An arginine on a strand of a bacterial acetyltransferase marks the site this antibody Fv addresses, with a second arginine, an asparagine and several alanines in the loops nearby. Nobody has measured binding here: every structure and effect comes from a computational model.

Target sequence: MRVWKMDIGEGAIISRSAKLDKTNPRGIHIGKYSVVAFGAAILTHDWVNDRNRDVRIGDNCFIGAHAIILPGVTIGDNCIVSAASVVARDIPAGSLVAGNPARVVESNVKTTHYGIRVRERIEPPESHYVESRNPAEPRQR

Starting antibody: VH: EVQLQQSGPELEKPGASVKISCKASGYTFTYYDINWVKQSNGKSLEWIGNILPVLDIASYNQKFKGRATLTVDKSSSTAYMQLKSLTSEDSAVYYCARSASGDIPMAYWGQGTTLTVSS VL: DIQMTQSPASLSASVGETVTITCRASKNVNKFLAWYQQKQGKSPQLLVYNAKNLLEGVPSRFSGSGSGTQFSLKINSLQPEDFGSYYCQHDLTLPLTFGGGTKLEIK

The two are predicted to dock like this:
Amino acid sequence: MRVWKMDIGEGAIISRSAKLDKTNPRGIHIGKYSVVAFGAAILTHDWVNDRNRDVRIGDNCFIGAHAIILPGVTIGDNCIVSAASVVARDIPAGSLVAGNPARVVESNVKTTHYGIRVRERIEPPESHYVESRNPAEPRQR
Amino acid sequence: EVQLQQSGPELEKPGASVKISCKASGYTFTYYDINWVKQSNGKSLEWIGNILPVLDIASYNQKFKGRATLTVDKSSSTAYMQLKSLTSEDSAVYYCARSASGDIPMAYWGQGTTLTVSS
Amino acid sequence: DIQMTQSPASLSASVGETVTITCRASKNVNKFLAWYQQKQGKSPQLLVYNAKNLLEGVPSRFSGSGSGTQFSLKINSLQPEDFGSYYCQHDLTLPLTFGGGTKLEIK
């Protein structure tokens, strides 16, 4: 259920190899149906200034493998953090970010559960294609 | 002692390709973005793109997409910028630059590589 | 893309004077604005990031201010080594874009 009193939303998937900072577990907030992939780190202690700072991740986000989320960062809903990115600032909802330091590569991104990207589909009459994509499988540890 | 050492001046003809190198030292090459910046007429600065070496992932300014290619050689800690289909408008000084840790943008710069494209 | 408009394009000043360079973004870039100095024949050098934070080793006579769309770089008590070109640059989203530069010349 709640280990370490972390705020983990319904349906969130957190890899067993993810490194969630246990020095301030109540400062970790992960929204519904968000994914924290293998080797990703969520840090809530600012060692340079010796203080705790909450990390907040919205709903339907994907935190890529080996990404690092620095203390005090808020990530809005429907964000994709590319693998190996280092997020040192707040990220607006609907953003794809990449790099070290991570910057917004694309805005107005829409996602479903597990941060799976939804593209606007071509509007054929009714015929058949469903907008949603298959959910991504959880990343291996 | 972060250092970025770029390759020397290039002289090329229109339609050719060029590949400029940026050798990094004094830090763990794989973990930091390398940015490429064009300076035209000793004045105008334009970001070409960047690459994160650990995953070989590049992002490009749309203006240069399709003509510029960013690559890395991790074993030699060297980044490359290739520019193809050269025109005289590509004559410029090209810099590589590394972001610093945290939220700090391009803090470390190479010395620049002058490219001259003439008939 | 976010356009950065920098003014003035050139500026003449004497050693010991105080100058201010301004930069306007076409869209709100929050605090995510950097200032660079470039001396003739040299690479750009970062002075200020996130609008107001001086890079380590930058003299305290430099100061950055502003947020949103309006930004300034102020140089108090100009020294001979401060003459050169100055550029603002946003780093909110890709692509990164620069201002047109300000050439600061000795009067």

Numbering is sequential along each chain. Antibody residues are marked heavy-chain or light-chain, and each round mutates the current lead.

## Round 1

What happens with heavy-chain D33H, where the CDR-H1 aspartate rests against target G99 and hydrogen-bonds to the backbone of N100?

By the model, binding becomes far less likely, and the starting design stays. No reliable placement emerges; histidine may be too bulky for this close approach to the backbone.

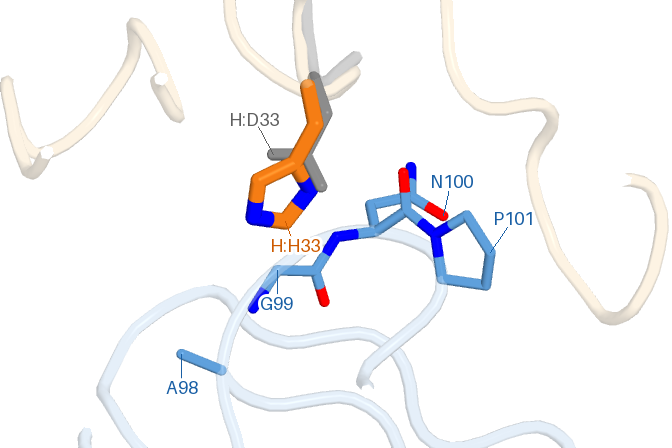
Heavy-chain D33H is laid onto the earlier pose, with the old side chain gray, the new one orange and target A98, G99, N100 and P101 blue. Dashes in these pictures mark polar contacts in a single prediction; the text follows the consensus of the predictions, so the two can differ.

## Round 2

In CDR-H3, heavy-chain S99 hydrogen-bonds to the target's N100 backbone and touches P101. How does S99R fare?

The model finds it far less likely to bind, and it is dropped. Its contacts are uncertain, but a long arginine probably lacks room and brings positive charge near target R103.

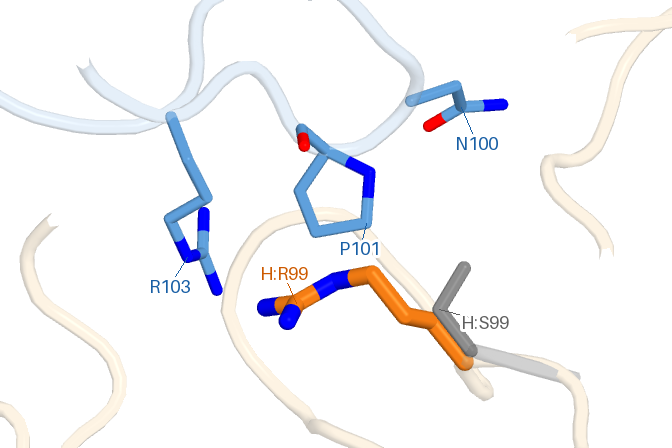
Heavy-chain S99R is overlaid on the earlier pose beside target N100, P101 and R103.

## Round 3

What does light-chain T93I do in CDR-L3, where threonine lies against target V104?

It makes binding more likely in the model and becomes the current lead. Isoleucine keeps the contact, while light-chain L94 loses its packing against target R103. A fully nonpolar side chain plausibly suits the valine better.

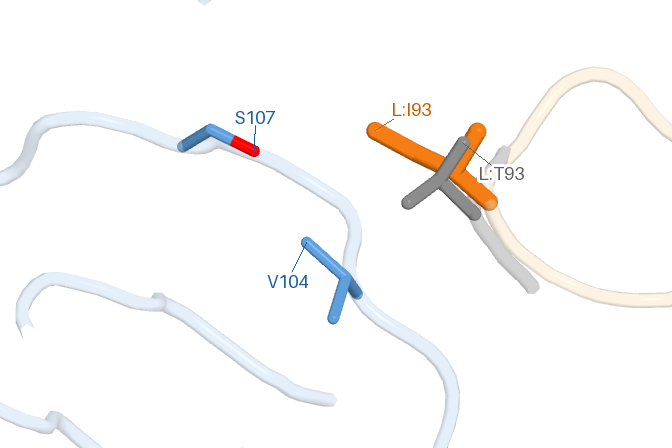
Light-chain T93I appears with target V104 and S107.

## Round 4

Light-chain D91 in CDR-L3 makes salt bridges and backbone hydrogen bonds with target R89 and R103. What follows from D91S?

Binding is far less likely by the model, so aspartate stays. The variant has no dependable pose, presumably because neutral serine cannot balance the arginines.

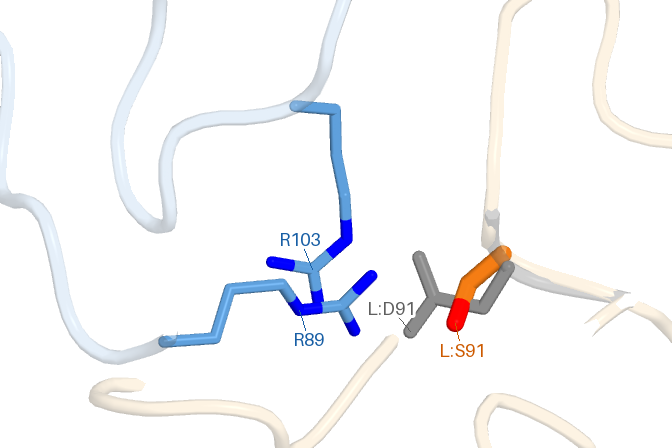
Light-chain D91S is overlaid on the earlier pose with target R89 and R103.

## Round 5

How does heavy-chain Y32I play out in CDR-H1, where the tyrosine leans on target N100?

The model rates this variant more likely to bind, and it takes over as the current lead. Isoleucine only grazes N100, but heavy-chain D33 gains packing and a backbone-to-backbone hydrogen bond there, and light-chain L94 again meets target R103. Removing the ring may let the loop settle closer.

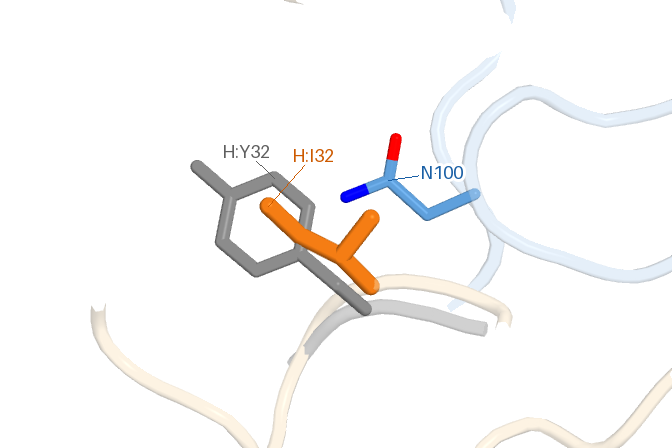
Heavy-chain Y32I is shown beside target N100.

## Round 6

With heavy-chain D33 now nestled against target G99 and N100 and hydrogen-bonded to the latter, what does D33Y do?

The predicted chance of binding falls sharply, and the mutation is discarded. The model cannot place this variant reliably. As with histidine, a ring seems to fit poorly where aspartate meets the backbone.

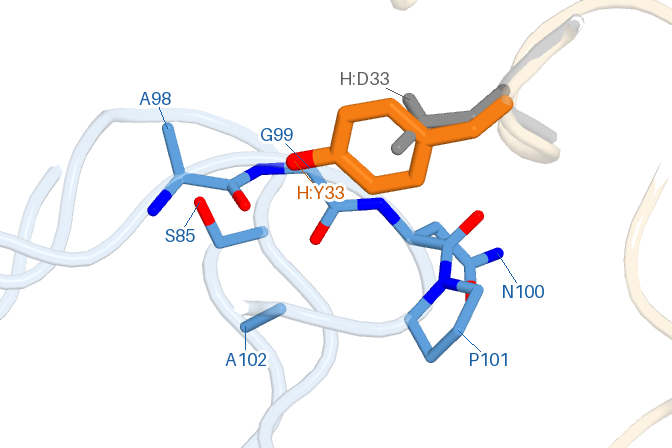
Heavy-chain D33Y is overlaid on the earlier pose near target S85 and A98 through A102.

## Round 7

Light-chain F32 in CDR-L1 lies against target R89. Does adding a hydroxyl through F32Y matter?

Binding is about as likely as before in the model, so phenylalanine remains. Tyrosine makes the same contact, suggesting that the shared ring does the work.

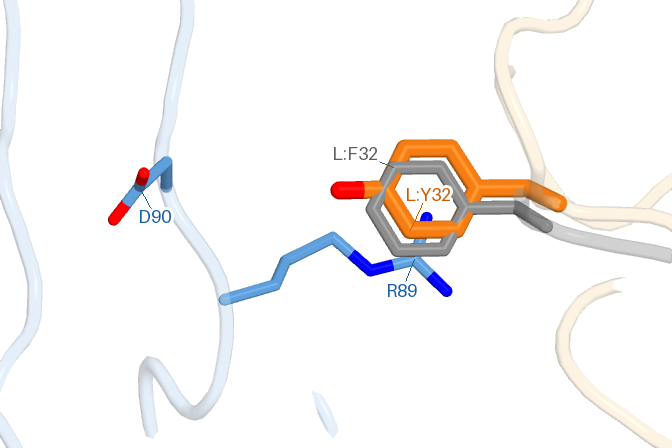
Light-chain F32Y appears with target R89 and D90.

## Round 8

What comes of heavy-chain D103A, whose CDR-H3 aspartate touches target A88 and R89 and forms salt bridges with R89 and R103?

This variant is far less likely to bind, by the model, and is set aside. Alanine only brushes A88 and R89, and the lost salt bridges probably explain the drop.

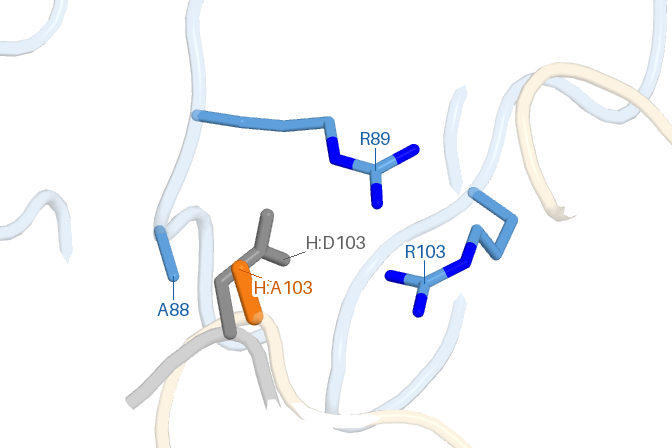
Heavy-chain D103A is shown with target A88, R89 and R103.

## Round 9

What if light-chain F32V replaces the ring resting on target R89 with a short, branched side chain?

The model makes binding far less likely, and the current lead stands. No trustworthy pose results. Since tyrosine is tolerated, the arginine seems to need a broad aromatic face.

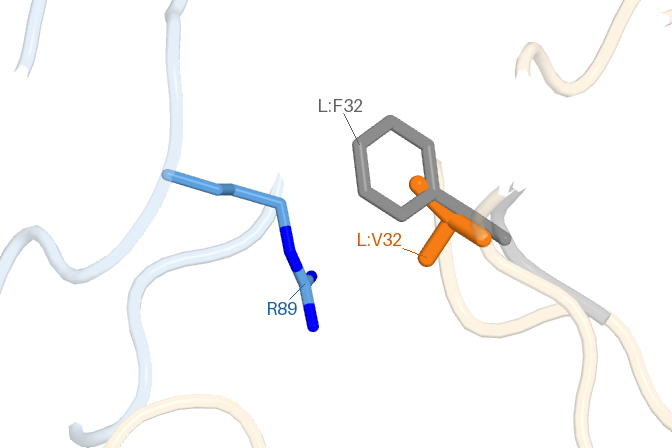
Light-chain F32V is drawn beside target R89.

## Round 10

How does light-chain D91G fare, removing the side chain that pairs with target R89 and R103?

It is far less likely to bind according to the model, and goes no further. Its placement is uncertain; like serine, glycine offers no charge, and it may also loosen the loop.

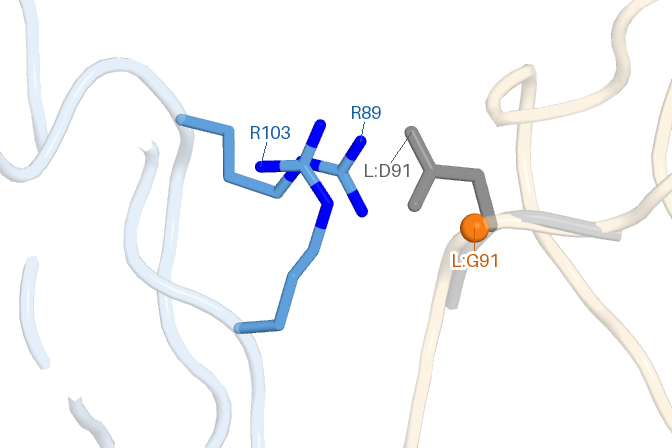
Light-chain D91G is laid onto the earlier pose near target R89 and R103.

## Round 11

And light-chain D91R, which reverses the charge of that same partner of target R89 and R103?

Modelled binding is again far less likely, so aspartate is retained. No convincing pose forms, plausibly because the arginines repel. All three replacements point to a need for negative charge.

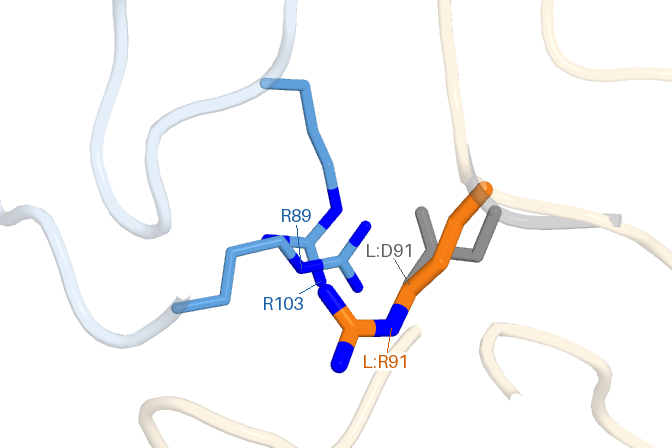
Light-chain D91R is superimposed on the earlier pose with target R89 and R103.

## Round 12

Heavy-chain L55 in CDR-H2 sits against target A83 and A84. What is the effect of L55S?

Binding becomes more likely by the model, making this the current lead. Serine hardly reaches the alanines, but heavy-chain L52 gains contact with target G99, and heavy-chain D103 adds a backbone hydrogen bond to target R103. The smaller residue may let the antibody seat better elsewhere.

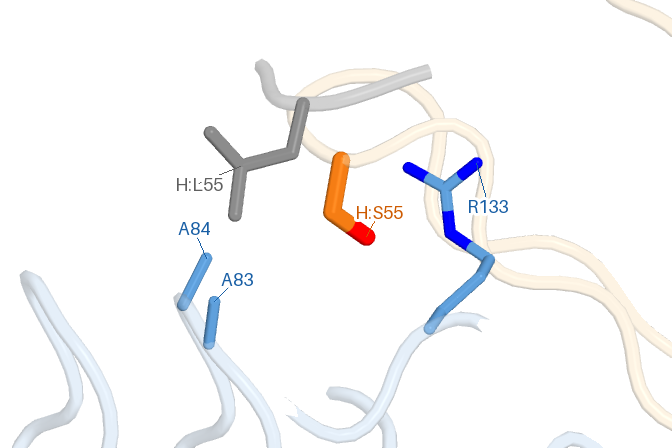
Heavy-chain L55S appears with target A83, A84 and R133.

## Round 13

What does heavy-chain Y31R change in CDR-H1, where the tyrosine makes a backbone hydrogen bond to target N100?

The predicted likelihood of binding holds roughly steady, and tyrosine stays. Arginine keeps that bond, which apparently depends little on the side chain.

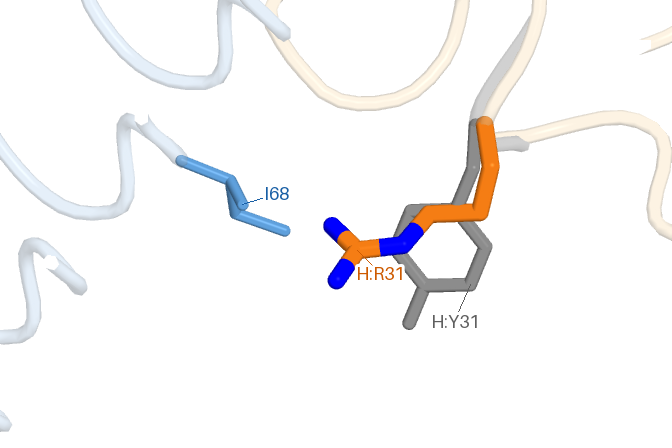
Heavy-chain Y31R is shown with target I68.

## Round 14

Heavy-chain V54 in CDR-H2 just skims target A84. What happens when V54L lengthens it?

The model sees binding as about equally likely, leaving the current lead in place. Leucine does pack against A84, but that small patch seems to add little.

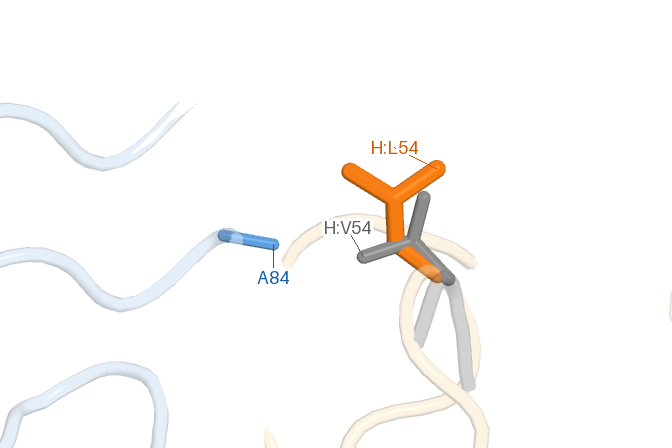
Heavy-chain V54L is drawn beside target A84.

## Round 15

What about heavy-chain D56Y, at a CDR-H2 position with no consistent target contact?

Binding is neither clearly more nor less likely by the model, so the mutation is not kept. Tyrosine grazes target R133, probably too lightly to matter.

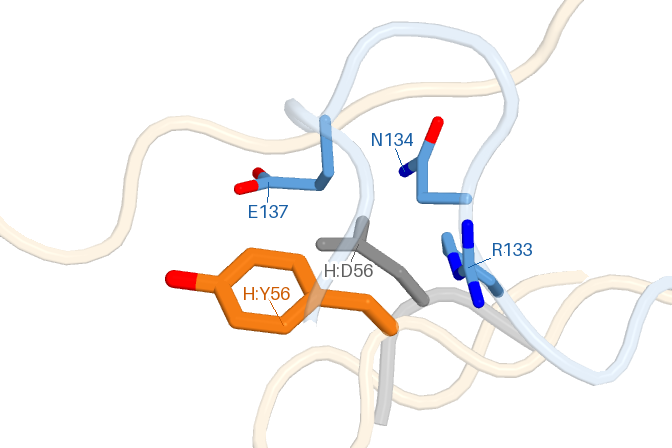
Heavy-chain D56Y appears with target R133, N134 and E137.

## Round 16

How does heavy-chain D103R fare, replacing the aspartate that touches target A88 and bridges target R89 and R103?

The model judges it less likely to bind, and aspartate remains. The salt bridges vanish, and the new arginine lies near the like charge of target R53. Lost charge pairing is the likely cause, though the contacts do not explain why alanine costs more.

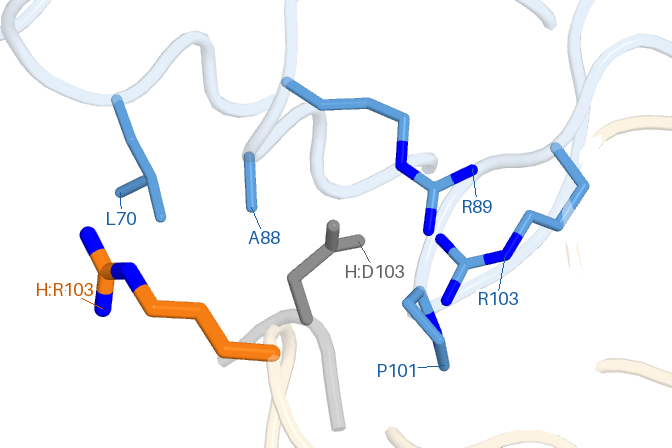
Heavy-chain D103R is shown among target L70, A88, R89, P101 and R103.

## The resulting design

The best design carries light-chain T93I, heavy-chain Y32I and heavy-chain L55S. By the model, it is far more likely to bind than the starting antibody, and its interface is predicted with confidence.

Final sequence: VH: EVQLQQSGPELEKPGASVKISCKASGYTFTYIDINWVKQSNGKSLEWIGNILPVSDIASYNQKFKGRATLTVDKSSSTAYMQLKSLTSEDSAVYYCARSASGDIPMAYWGQGTTLTVSS VL: DIQMTQSPASLSASVGETVTITCRASKNVNKFLAWYQQKQGKSPQLLVYNAKNLLEGVPSRFSGSGSGTQFSLKINSLQPEDFGSYYCQHDLILPLTFGGGTKLEIK

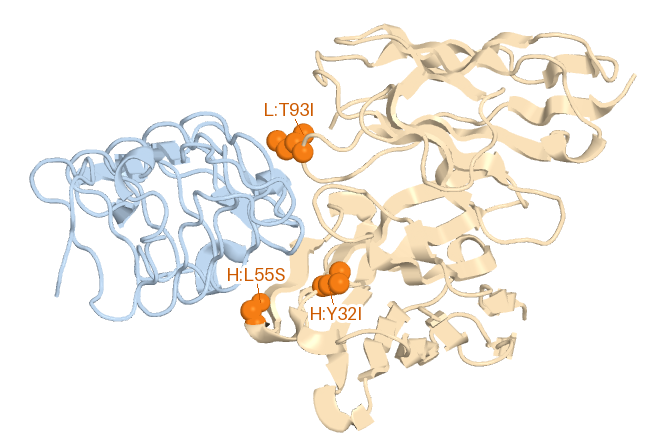
The whole final complex shows the target in pale blue and the binder in pale orange, with the changed side chains as orange spheres.

## What does this target want from a binder?

The predictions favor aspartates at light-chain 91 and heavy-chain 103 to pair with target R89 and R103, supported by an aromatic ring at light-chain 32 against R89. Along the target's G99 to P101 loop, they favor compact polar residues: aspartate at heavy-chain 33 and serine at heavy-chain 99. Target V104 is best met by nonpolar isoleucine at light-chain 93, beside the backbone hydrogen bond from light-chain L94.

Smaller side chains are preferred at heavy-chain 32 and 55, where giving up direct contact accompanies new contacts elsewhere. The mutations tried at heavy-chain 31, 54 and 56 make little predicted difference. The changes to avoid are neutral or positive replacements for the aspartates facing the arginines, loss of the light-chain 32 ring, and bulky side chains at heavy-chain 33 or 99.